Student: The target is shikimate kinase from Eubacteriales: MKKKLILIGGTMGVGKTATSRELHKLLSPSAFLDGDWCWDLNPFIVNEENKAMVMDHIRHLLRGFLSNSGLDYVIFCWVMHQQQIIDDILRSLEPLDFELLNISLTCQPRALRARFQKDAQVGLRQADAVQGSIARLPLYDLLDTIKLDVTAISPLQAAAQIVQWVQTPPA

The starting design is an 80-residue minibinder: SEARELRNNPEGRAYMRRELRELLAGLSPEQQESFYSMYQRAQRAQREGRRVSAEEQQQFLDGFDDDQRQKVQRVLQLYV

Folding the sequences together gives this model.
Amino acid sequence: MKKKLILIGGTMGVGKTATSRELHKLLSPSAFLDGDWCWDLNPFIVNEENKAMVMDHIRHLLRGFLSNSGLDYVIFCWVMHQQQIIDDILRSLEPLDFELLNISLTCQPRALRARFQKDAQVGLRQADAVQGSIARLPLYDLLDTIKLDVTAISPLQAAAQIVQWVQTPPA
Amino acid sequence: SEARELRNNPEGRAYMRRELRELLAGLSPEQQESFYSMYQRAQRAQREGRRVSAEEQQQFLDGFDDDQRQKVQRVLQLYV
């Protein structure tokens, strides 16, 4: 069986991680990487050296998972709001042999606001960060990705739809 | 409109994506960020029932060479 790489992109707060965790439970044998785990730095400093380091770590982990004979699915979630980010990752995985399922989660801005407000009430996010996240929503229309609108569906429902696409890729 | 007709079928959408990829491949990283920023502003303006001002558009275009400007405007028209 040819391995599958499943990319799950989307703006902060859209449900990438929750959807990816449900998908990870449904697909076996599988590995899951969240790109934000590679940014677990204290202090959190964004500079060119750290960007390069994070990209090297992501590439290294994805190559390891895709090369492991015991894994059939590799799930990677990250913001991935620009095509060049996706293209750079995929180029670094050559010449590994896998099928790509490249997905962007989308939603209406009102759903994103509601999710940010709920998360802020329990201390998970700052409520004022939502504007930057909403501003990224249109960027996903520019990407060469399959769009999955999660405005009215749960992470489990989103994951179930992705499983169907794994079995029967959209044309 | 032309953009609306293209969006209605897979071949049209593939054409739009190819045009965008060709544009971005010829842009510097700074120019790419400028393009994405203008796209975000244009989408917001459209949702709010207004247009990006002529001043904003001219400032945006000033960041591109003469041979790039027509392509940039064309791709924006396809997506906005």
């Amino acid at each position: 069986m040819k391995k599958k790489l499943i990319l799950i992109g989307g703006t902060m707060g859209v449900g990438k991680t929750a959807t990816s965790r449900e998908l990870h439970k449904l697909l076996s044998p599988s590995a899951f990487l969240d790109g934000d785990w590679c940014w677990d730095l204290n202090p959190f400093i964004v500079n060119e050296e750290n960007k390069a380091m994070v990209m090297d770590h992501i590439r290294h982990l994805l190559r390891g998972f895709l090369s492991n004979s015991g894994l059939d699915y590799v799930i990677f979630c990250w913001v991935m709001h620009q095509q060049q980010i996706i293209d750079d990752i995929l180029r670094s995985l050559e010449p590994l042999d896998f099928e790509l399922l490249n997905i962007s989660l989308t939603c209406q801005p009102r759903a994103l606001r509601a999710r940010f407000q709920k998360d802020a009430q329990v201390g998970l996010r700052q409520a004022d960060a939502v504007q930057g996240s909403i501003a990224r929503l249109p960027l996903y229309d520019l990407l060469d990705t399959i769009k999955l609108d999660v405005t009215a569906i749960s992470p489990l429902q989103a994951a179930a739809q992705i499983v169907q696409w794994v079995q029967t890729p959209p044309a | 409109s032309e953009a609306r007709e293209l969006r209605n079928n897979p071949e049209g959408r593939a054409y739009m994506r190819r045009e965008l990829r060709e544009l971005l491949a010829g842009l510097s990283p700074e120019q790419q960020e400028s393009f994405y920023s203008m796209y975000q502003r244009a989408q917001r303006a459209q949702r709010e029932g207004r247009r990006v001002s002529a001043e904003e558009q001219q400032q945006f275009l000033d960041g591109f060479d003469d041979d790039q400007r027509q392509k940039v405007q064309r791709v924006l028209q396809l997506y906005v």

Where do they meet?

Tutor: At a nonpolar patch formed by the target's Pro138, Leu139 and Leu142, with polar Gln82, Gln83 and Asp144 nearby. The binder's third helix covers the patch with Tyr36 and Tyr39, while its second offers Arg17 and Arg21 to Asp144. Every structure and binding outcome here is computed rather than measured. All swaps are in the binder, and residues numbered above 80 are the target's. The baseline is the best design so far.

Student: Leu24→Arg and Tyr36→Glu: keep or toss, binding-wise?

Tutor: Toss; predicted binding worsens. Leu24 has no steady contact, but Tyr36 rests against the target's Gln82, Leu139 and Leu142 and hydrogen-bonds to Gln84. Losing that ring may be costly here, though the variant has no reliable pose to inspect.

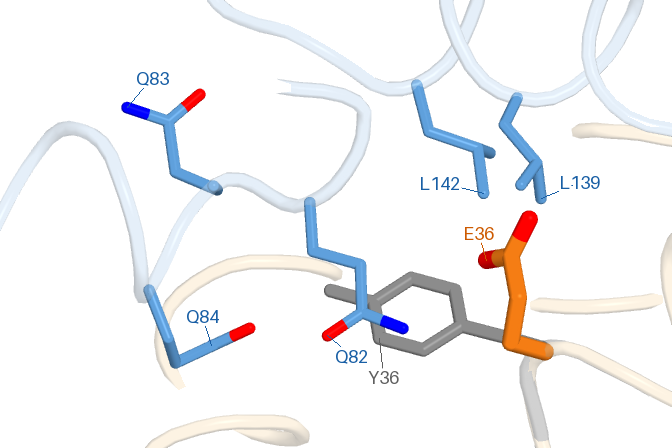
Tyr36→Glu on the earlier pose, with the old side chain gray, the new one orange, and target residues including Gln82, Leu139 and Leu142 blue. Here and below, any dashes link polar atoms that lie close in one sampled model; the text goes by what most predictions agree on, which may be fewer bonds.

Student: Do Leu20→Asn, Tyr39→Phe and Gln43→Trp give the target a stronger partner?

Tutor: Yes, a stronger predicted partner, and our new baseline. Asn20 adds a hydrogen bond to the backbone of the target's Leu142. Phe39 keeps the tyrosine's packing but loses its bond to Pro138's backbone. Trp43 reaches beyond Pro138 to Pro109 and Ile134, nonpolar surfaces that plausibly suit its broad ring. No swap earns sole credit.

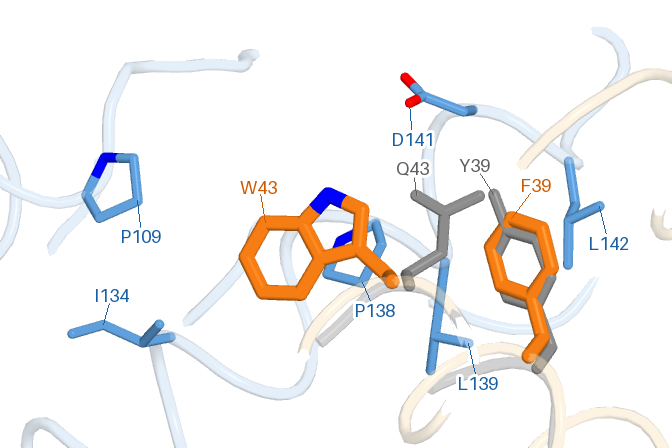
Tyr39→Phe and Gln43→Trp with target Pro109, Ile134, Pro138 and Leu142.

Student: Do Arg17→Leu and Phe39→Pro improve recognition of the target?

Tutor: No, predicted recognition worsens sharply, with no dependable pose. Leucine cannot keep Arg17's salt bridge to the target's Asp144, and proline removes a packing ring while probably distorting the third helix.

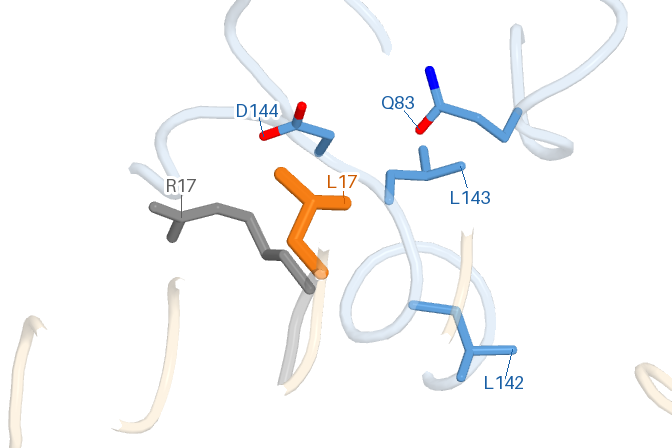
Arg17→Leu on the earlier pose, near target Leu142 and Asp144.

Student: Would Arg21→Leu and Phe35→Asp strengthen the binder's grip?

Tutor: No, the modelled grip is far weaker, and its placement uncertain. In the baseline, Arg21 pairs with the target's Asp87 and Asp144, and Phe35 touches Leu142. Removing salt bridges and putting a charge beside leucine could both hurt.

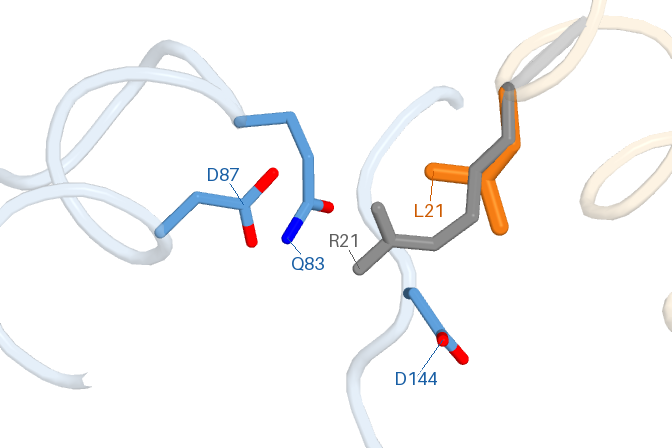
Arg21→Leu on the earlier pose, near target Gln83, Asp87 and Asp144.

Student: Keep or toss Arg17→Gln, Tyr36→Arg and Phe39→Asp?

Tutor: Toss; computed binding is much worse, and no clear pose emerges. The rings covering the target's Leu139 and Leu142 become charged groups, which are probably costly to bury. Arg17's charge goes too.

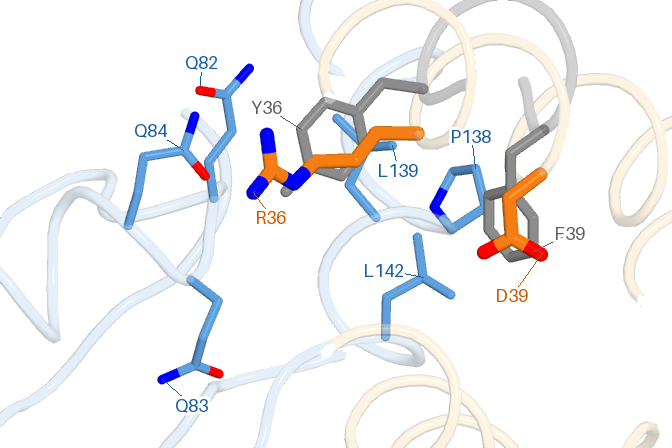
Tyr36→Arg and Phe39→Asp on the earlier pose, near target Pro138, Leu139 and Leu142.

Student: Could Gln40→Phe, Trp43→Tyr and Tyr79→Phe make a stronger partner?

Tutor: No, a far weaker one is predicted, without a trustworthy pose. Phenylalanine cannot reproduce Gln40's hydrogen bond to the backbone of the target's Ala135, and tyrosine may cover less than Trp43 does. Position 79 also loses its hydroxyl, so the cause stays open.

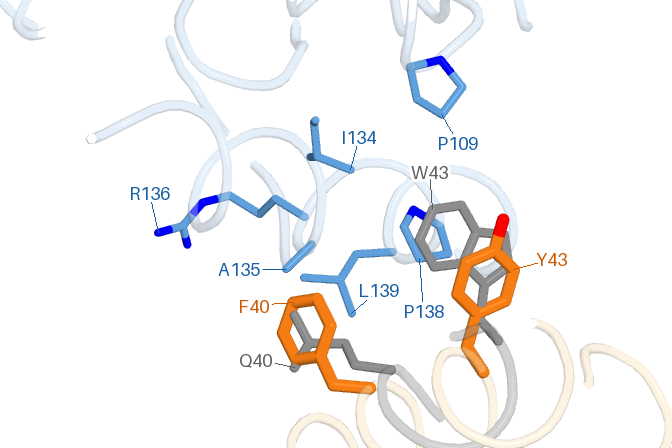
Gln40→Phe and Trp43→Tyr with target Pro109, Ile134, Ala135 and Pro138.

Student: Do Leu24→Phe, Tyr36→Leu and Arg47→Ala confer better recognition?

Tutor: No, modelled recognition falls steeply, leaving the pose unresolved. Leucine lacks Tyr36's ring and its bond to the target's Gln84. Alanine probably gives up Arg47's contact with Pro109, and phenylalanine adds bulk near polar Gln83. Any of these could contribute.

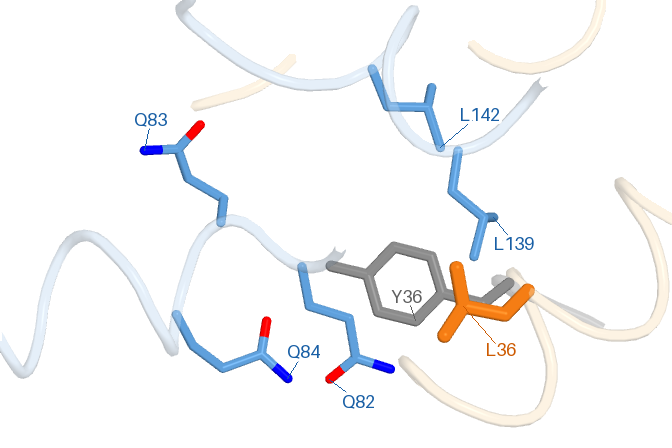
Tyr36→Leu on the earlier pose, near target Gln82, Gln84 and Leu139.

Student: Would Glu33→Asp, Tyr36→His and Phe39→Arg tighten the grip?

Tutor: No, it is expected to weaken greatly, and no convincing pose appears. Arginine brings charge to where Phe39 meets the target's nonpolar patch. The shorter Asp33 and His36 may also miss their predecessors' hydrogen bonds to Gln82 and Gln84.

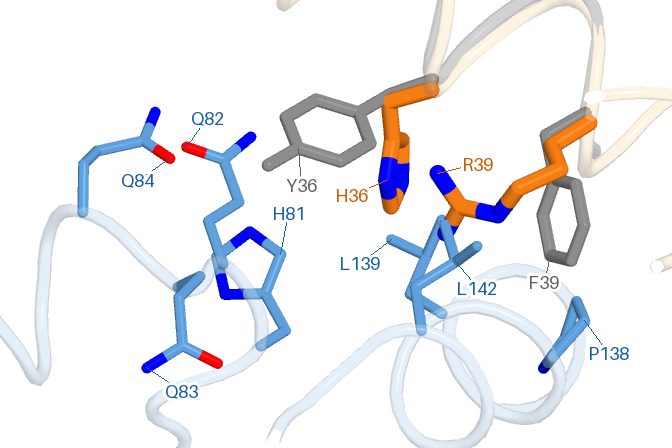
Tyr36→His and Phe39→Arg on the earlier pose, near target Gln82, Pro138 and Leu142.

Student: Arg44→Ala and Tyr79→Asn: keep or toss?

Tutor: Keep; predicted binding improves, and both join the baseline. Position 44 has no steady contact either way. Asn79 still touches the target's Leu142 but leaves Asp141. Elsewhere, the binder's Arg21 settles against Asp144, and Arg47 is no longer close to the target's Arg113, so reduced repulsion may help.

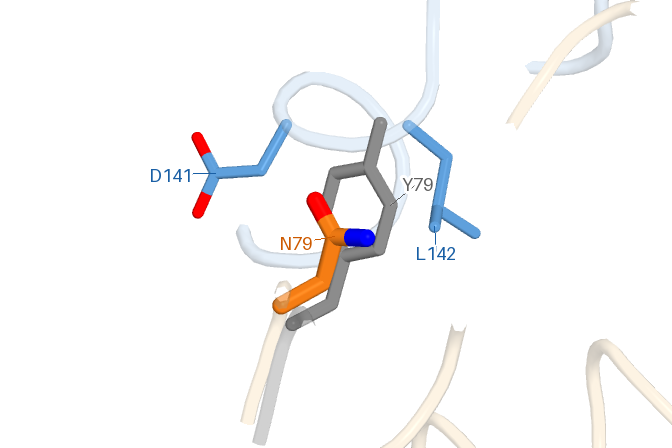
Tyr79→Asn with target Asp141 and Leu142.

Student: Do Glu33→Met and Arg47→Lys make a stronger partner than that baseline?

Tutor: No, a weaker one, by prediction. Position 33 now has no lasting contact as either residue. Lys47 only grazes the target's Pro109, where arginine packs, but that small difference is an uncertain explanation.

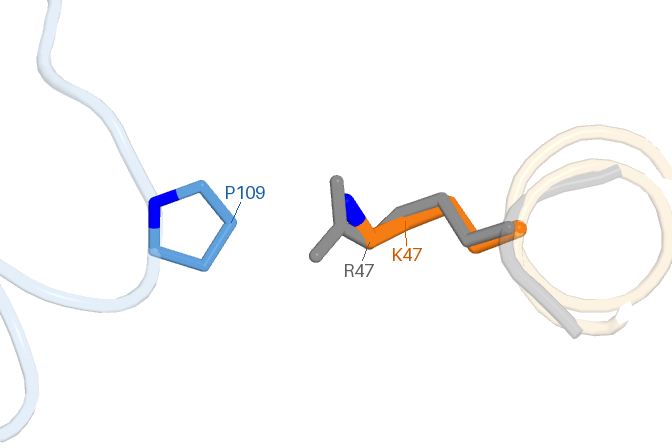
Arg47→Lys with target Pro109.

Student: Is recognition better with Ala3→Gly and Gly26→Ser?

Tutor: Yes, computed recognition improves, so both carry forward. Neither position steadily touches the target before or after, and the contacts don't explain the gain.

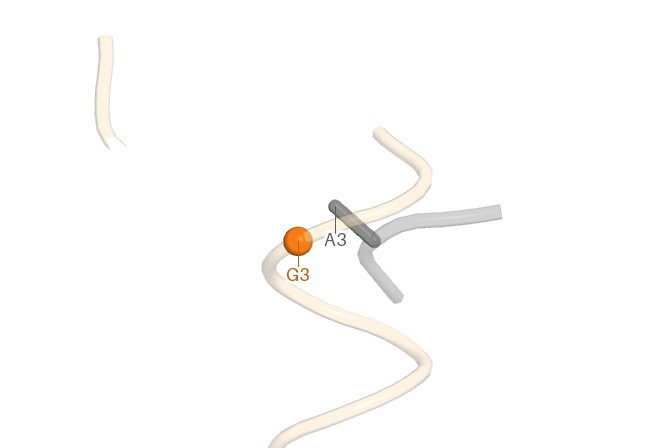
Ala3→Gly, with no target residue close enough to draw.

Student: Would Gln32→His, Phe39→Trp and Gln40→Met strengthen the hold?

Tutor: No, the predicted hold is much weaker. Trp39 still covers the patch, but Met40 touches the target's Ile134 instead of bonding to Ala135, and position 32 loses its faint contact with Gln84. The binder shifts, perhaps to fit the larger ring. Its Arg7 and Arg13 gain contacts, while Asn20 loses Leu142.

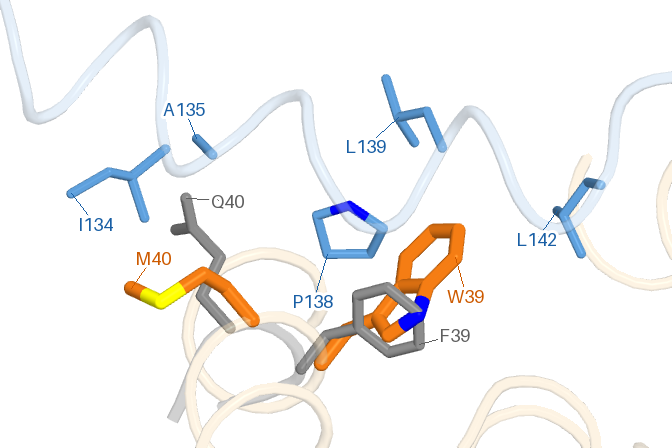
Phe39→Trp and Gln40→Met, with the old binder laid onto the new pose, near target Ile134, Ala135 and Pro138.

Student: Keep or toss Asn20→Tyr, Arg21→Tyr and Tyr36→Thr?

Tutor: Toss; modelled binding drops heavily, with no settled pose. The tyrosines replace Asn20, which bonds to the target's backbone, and Arg21, which pairs with Asp87 and Asp144. Threonine probably covers less of Leu139 and Leu142.

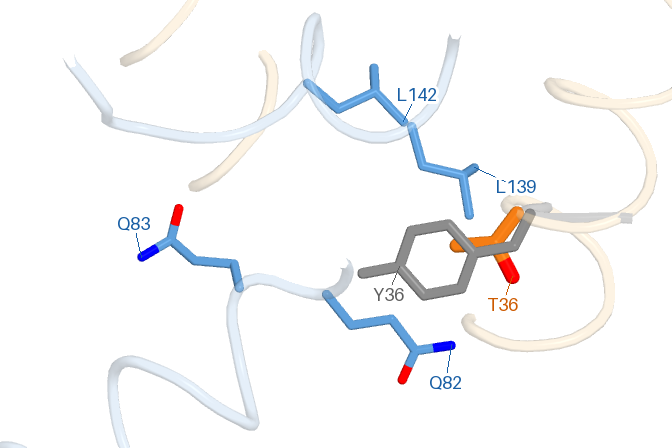
Tyr36→Thr on the earlier pose, near target Gln82, Leu139 and Leu142.

Student: Does the target get a stronger partner from Met16→Ile, Arg47→Gln and Arg51→Glu?

Tutor: Yes, a stronger one is predicted, and it becomes the baseline. Positions 16 and 51 make no steady contact, and Gln47 only brushes the target's Pro109. Asn20 gains a hydrogen bond to Asp141's backbone. That bond or the reduced positive charge might help.

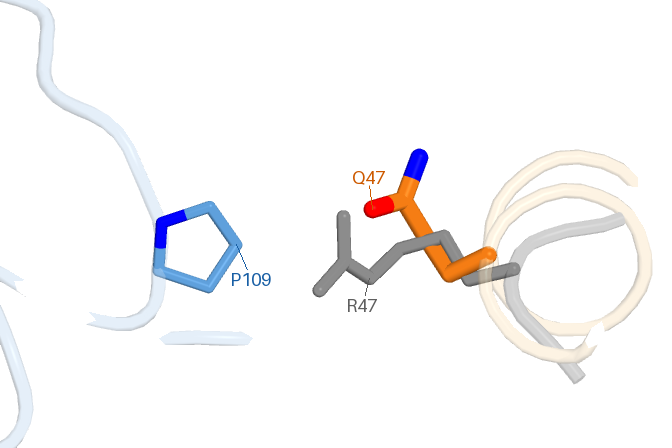
Arg47→Gln with target Pro109.

Student: Do Trp43→Ala and Asn79→Tyr improve recognition?

Tutor: No, predicted recognition is far worse. Ala43 keeps the target's Pro138 but loses Pro109 and Ile134. Tyr79 bonds to Asp141's backbone while Asn20 stops doing so, and the binder's Pro10 leaves Ala171. New hydrogen bonds to Gln84 apparently cannot compensate. Losing tryptophan is a plausible cause, though it isn't isolated.

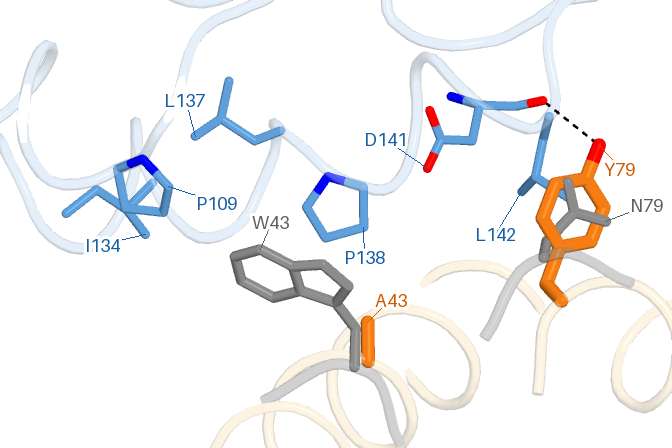
Trp43→Ala and Asn79→Tyr with target Pro109, Ile134, Pro138 and Asp141.

Student: Would Leu24→Arg, Tyr36→Glu and Phe39→Val strengthen the grip?

Tutor: Yes, computed binding strengthens, and all three enter the baseline. Where leucine skims the target's Gln83, Arg24 lies against it and bonds to Leu142's backbone, as Asn20 loses that bond. Glu36 leaves Leu142, keeps Leu139 and hydrogen-bonds to Gln82. Val39 retains Pro138 and Leu142, and Trp43 gains Leu137, although Arg17's salt bridge goes.

The same swaps at 24 and 36 fare worse in the starting design. Perhaps the smaller valine lets them fit, or the intervening swaps do.

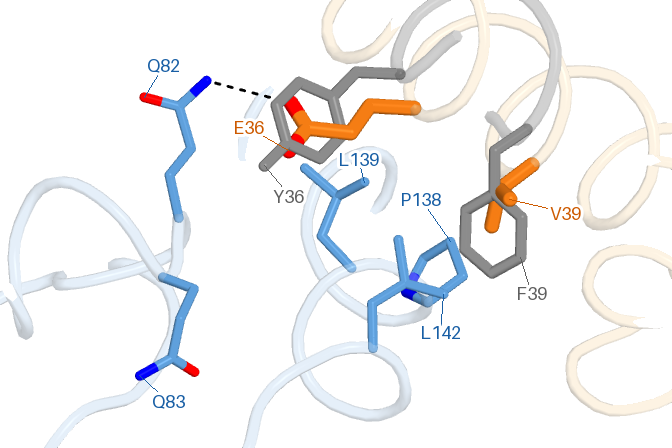
Tyr36→Glu and Phe39→Val with target Gln82, Pro138, Leu139 and Leu142.

Student: Arg24→Leu and Gln47→Arg: keep or toss?

Tutor: Toss; predicted binding worsens greatly, and the binder cannot be placed reliably. Leucine cannot make Arg24's bond to the target's Leu142, and arginine restores charge near Pro109. Earlier baselines tolerate both residues, so this interface may have come to depend on Arg24.

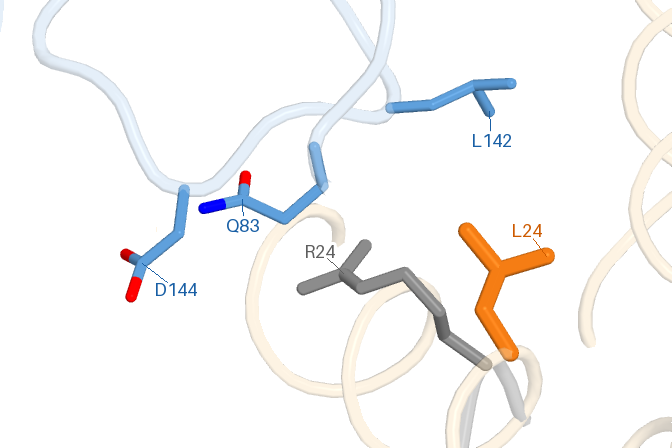
Arg24→Leu on the earlier pose, near target Gln83, Leu142 and Asp144.

Student: Which design is best overall?

Tutor: The baseline carrying Arg24, Glu36 and Val39. It has a confidently modelled interface and is predicted to bind far better than the start: SEGRELRNNPEGRAYIRRENRELRASLSPEQQESFESMVQRAWAAQQEGREVSAEEQQQFLDGFDDDQRQKVQRVLQLNV

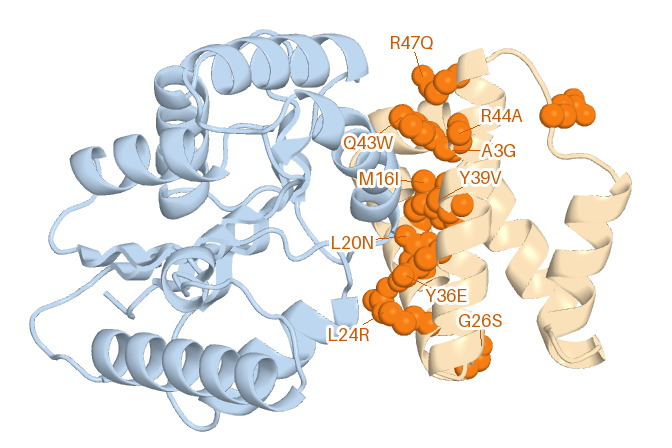
The whole final complex, with the target pale blue, the binder pale orange, and side chains that differ from the start as orange spheres.

Student: So what does this target want from a binder?

Tutor: The predictions favor nonpolar cover for the target's Pro138 and Leu142, here from Phe35 and Val39, and a broad ring at binder position 43 spanning Pro109, Ile134, Leu137 and Pro138. Around that, they favor side chains that donate hydrogen bonds to the target's backbone: Asn20 to Asp141, Arg24 to Leu142 and Gln40 to Ala135. Arg21 supplies a positive partner for Asp144, and Glu36 a polar one for Gln82.

They disfavor designs with charge at 35 or 39, proline or tryptophan at 39, nonpolar replacements at 21 or 40, or a smaller residue in place of Trp43. These lessons all come from grouped swaps, and positions 24 and 36 especially are best judged together with their neighbours.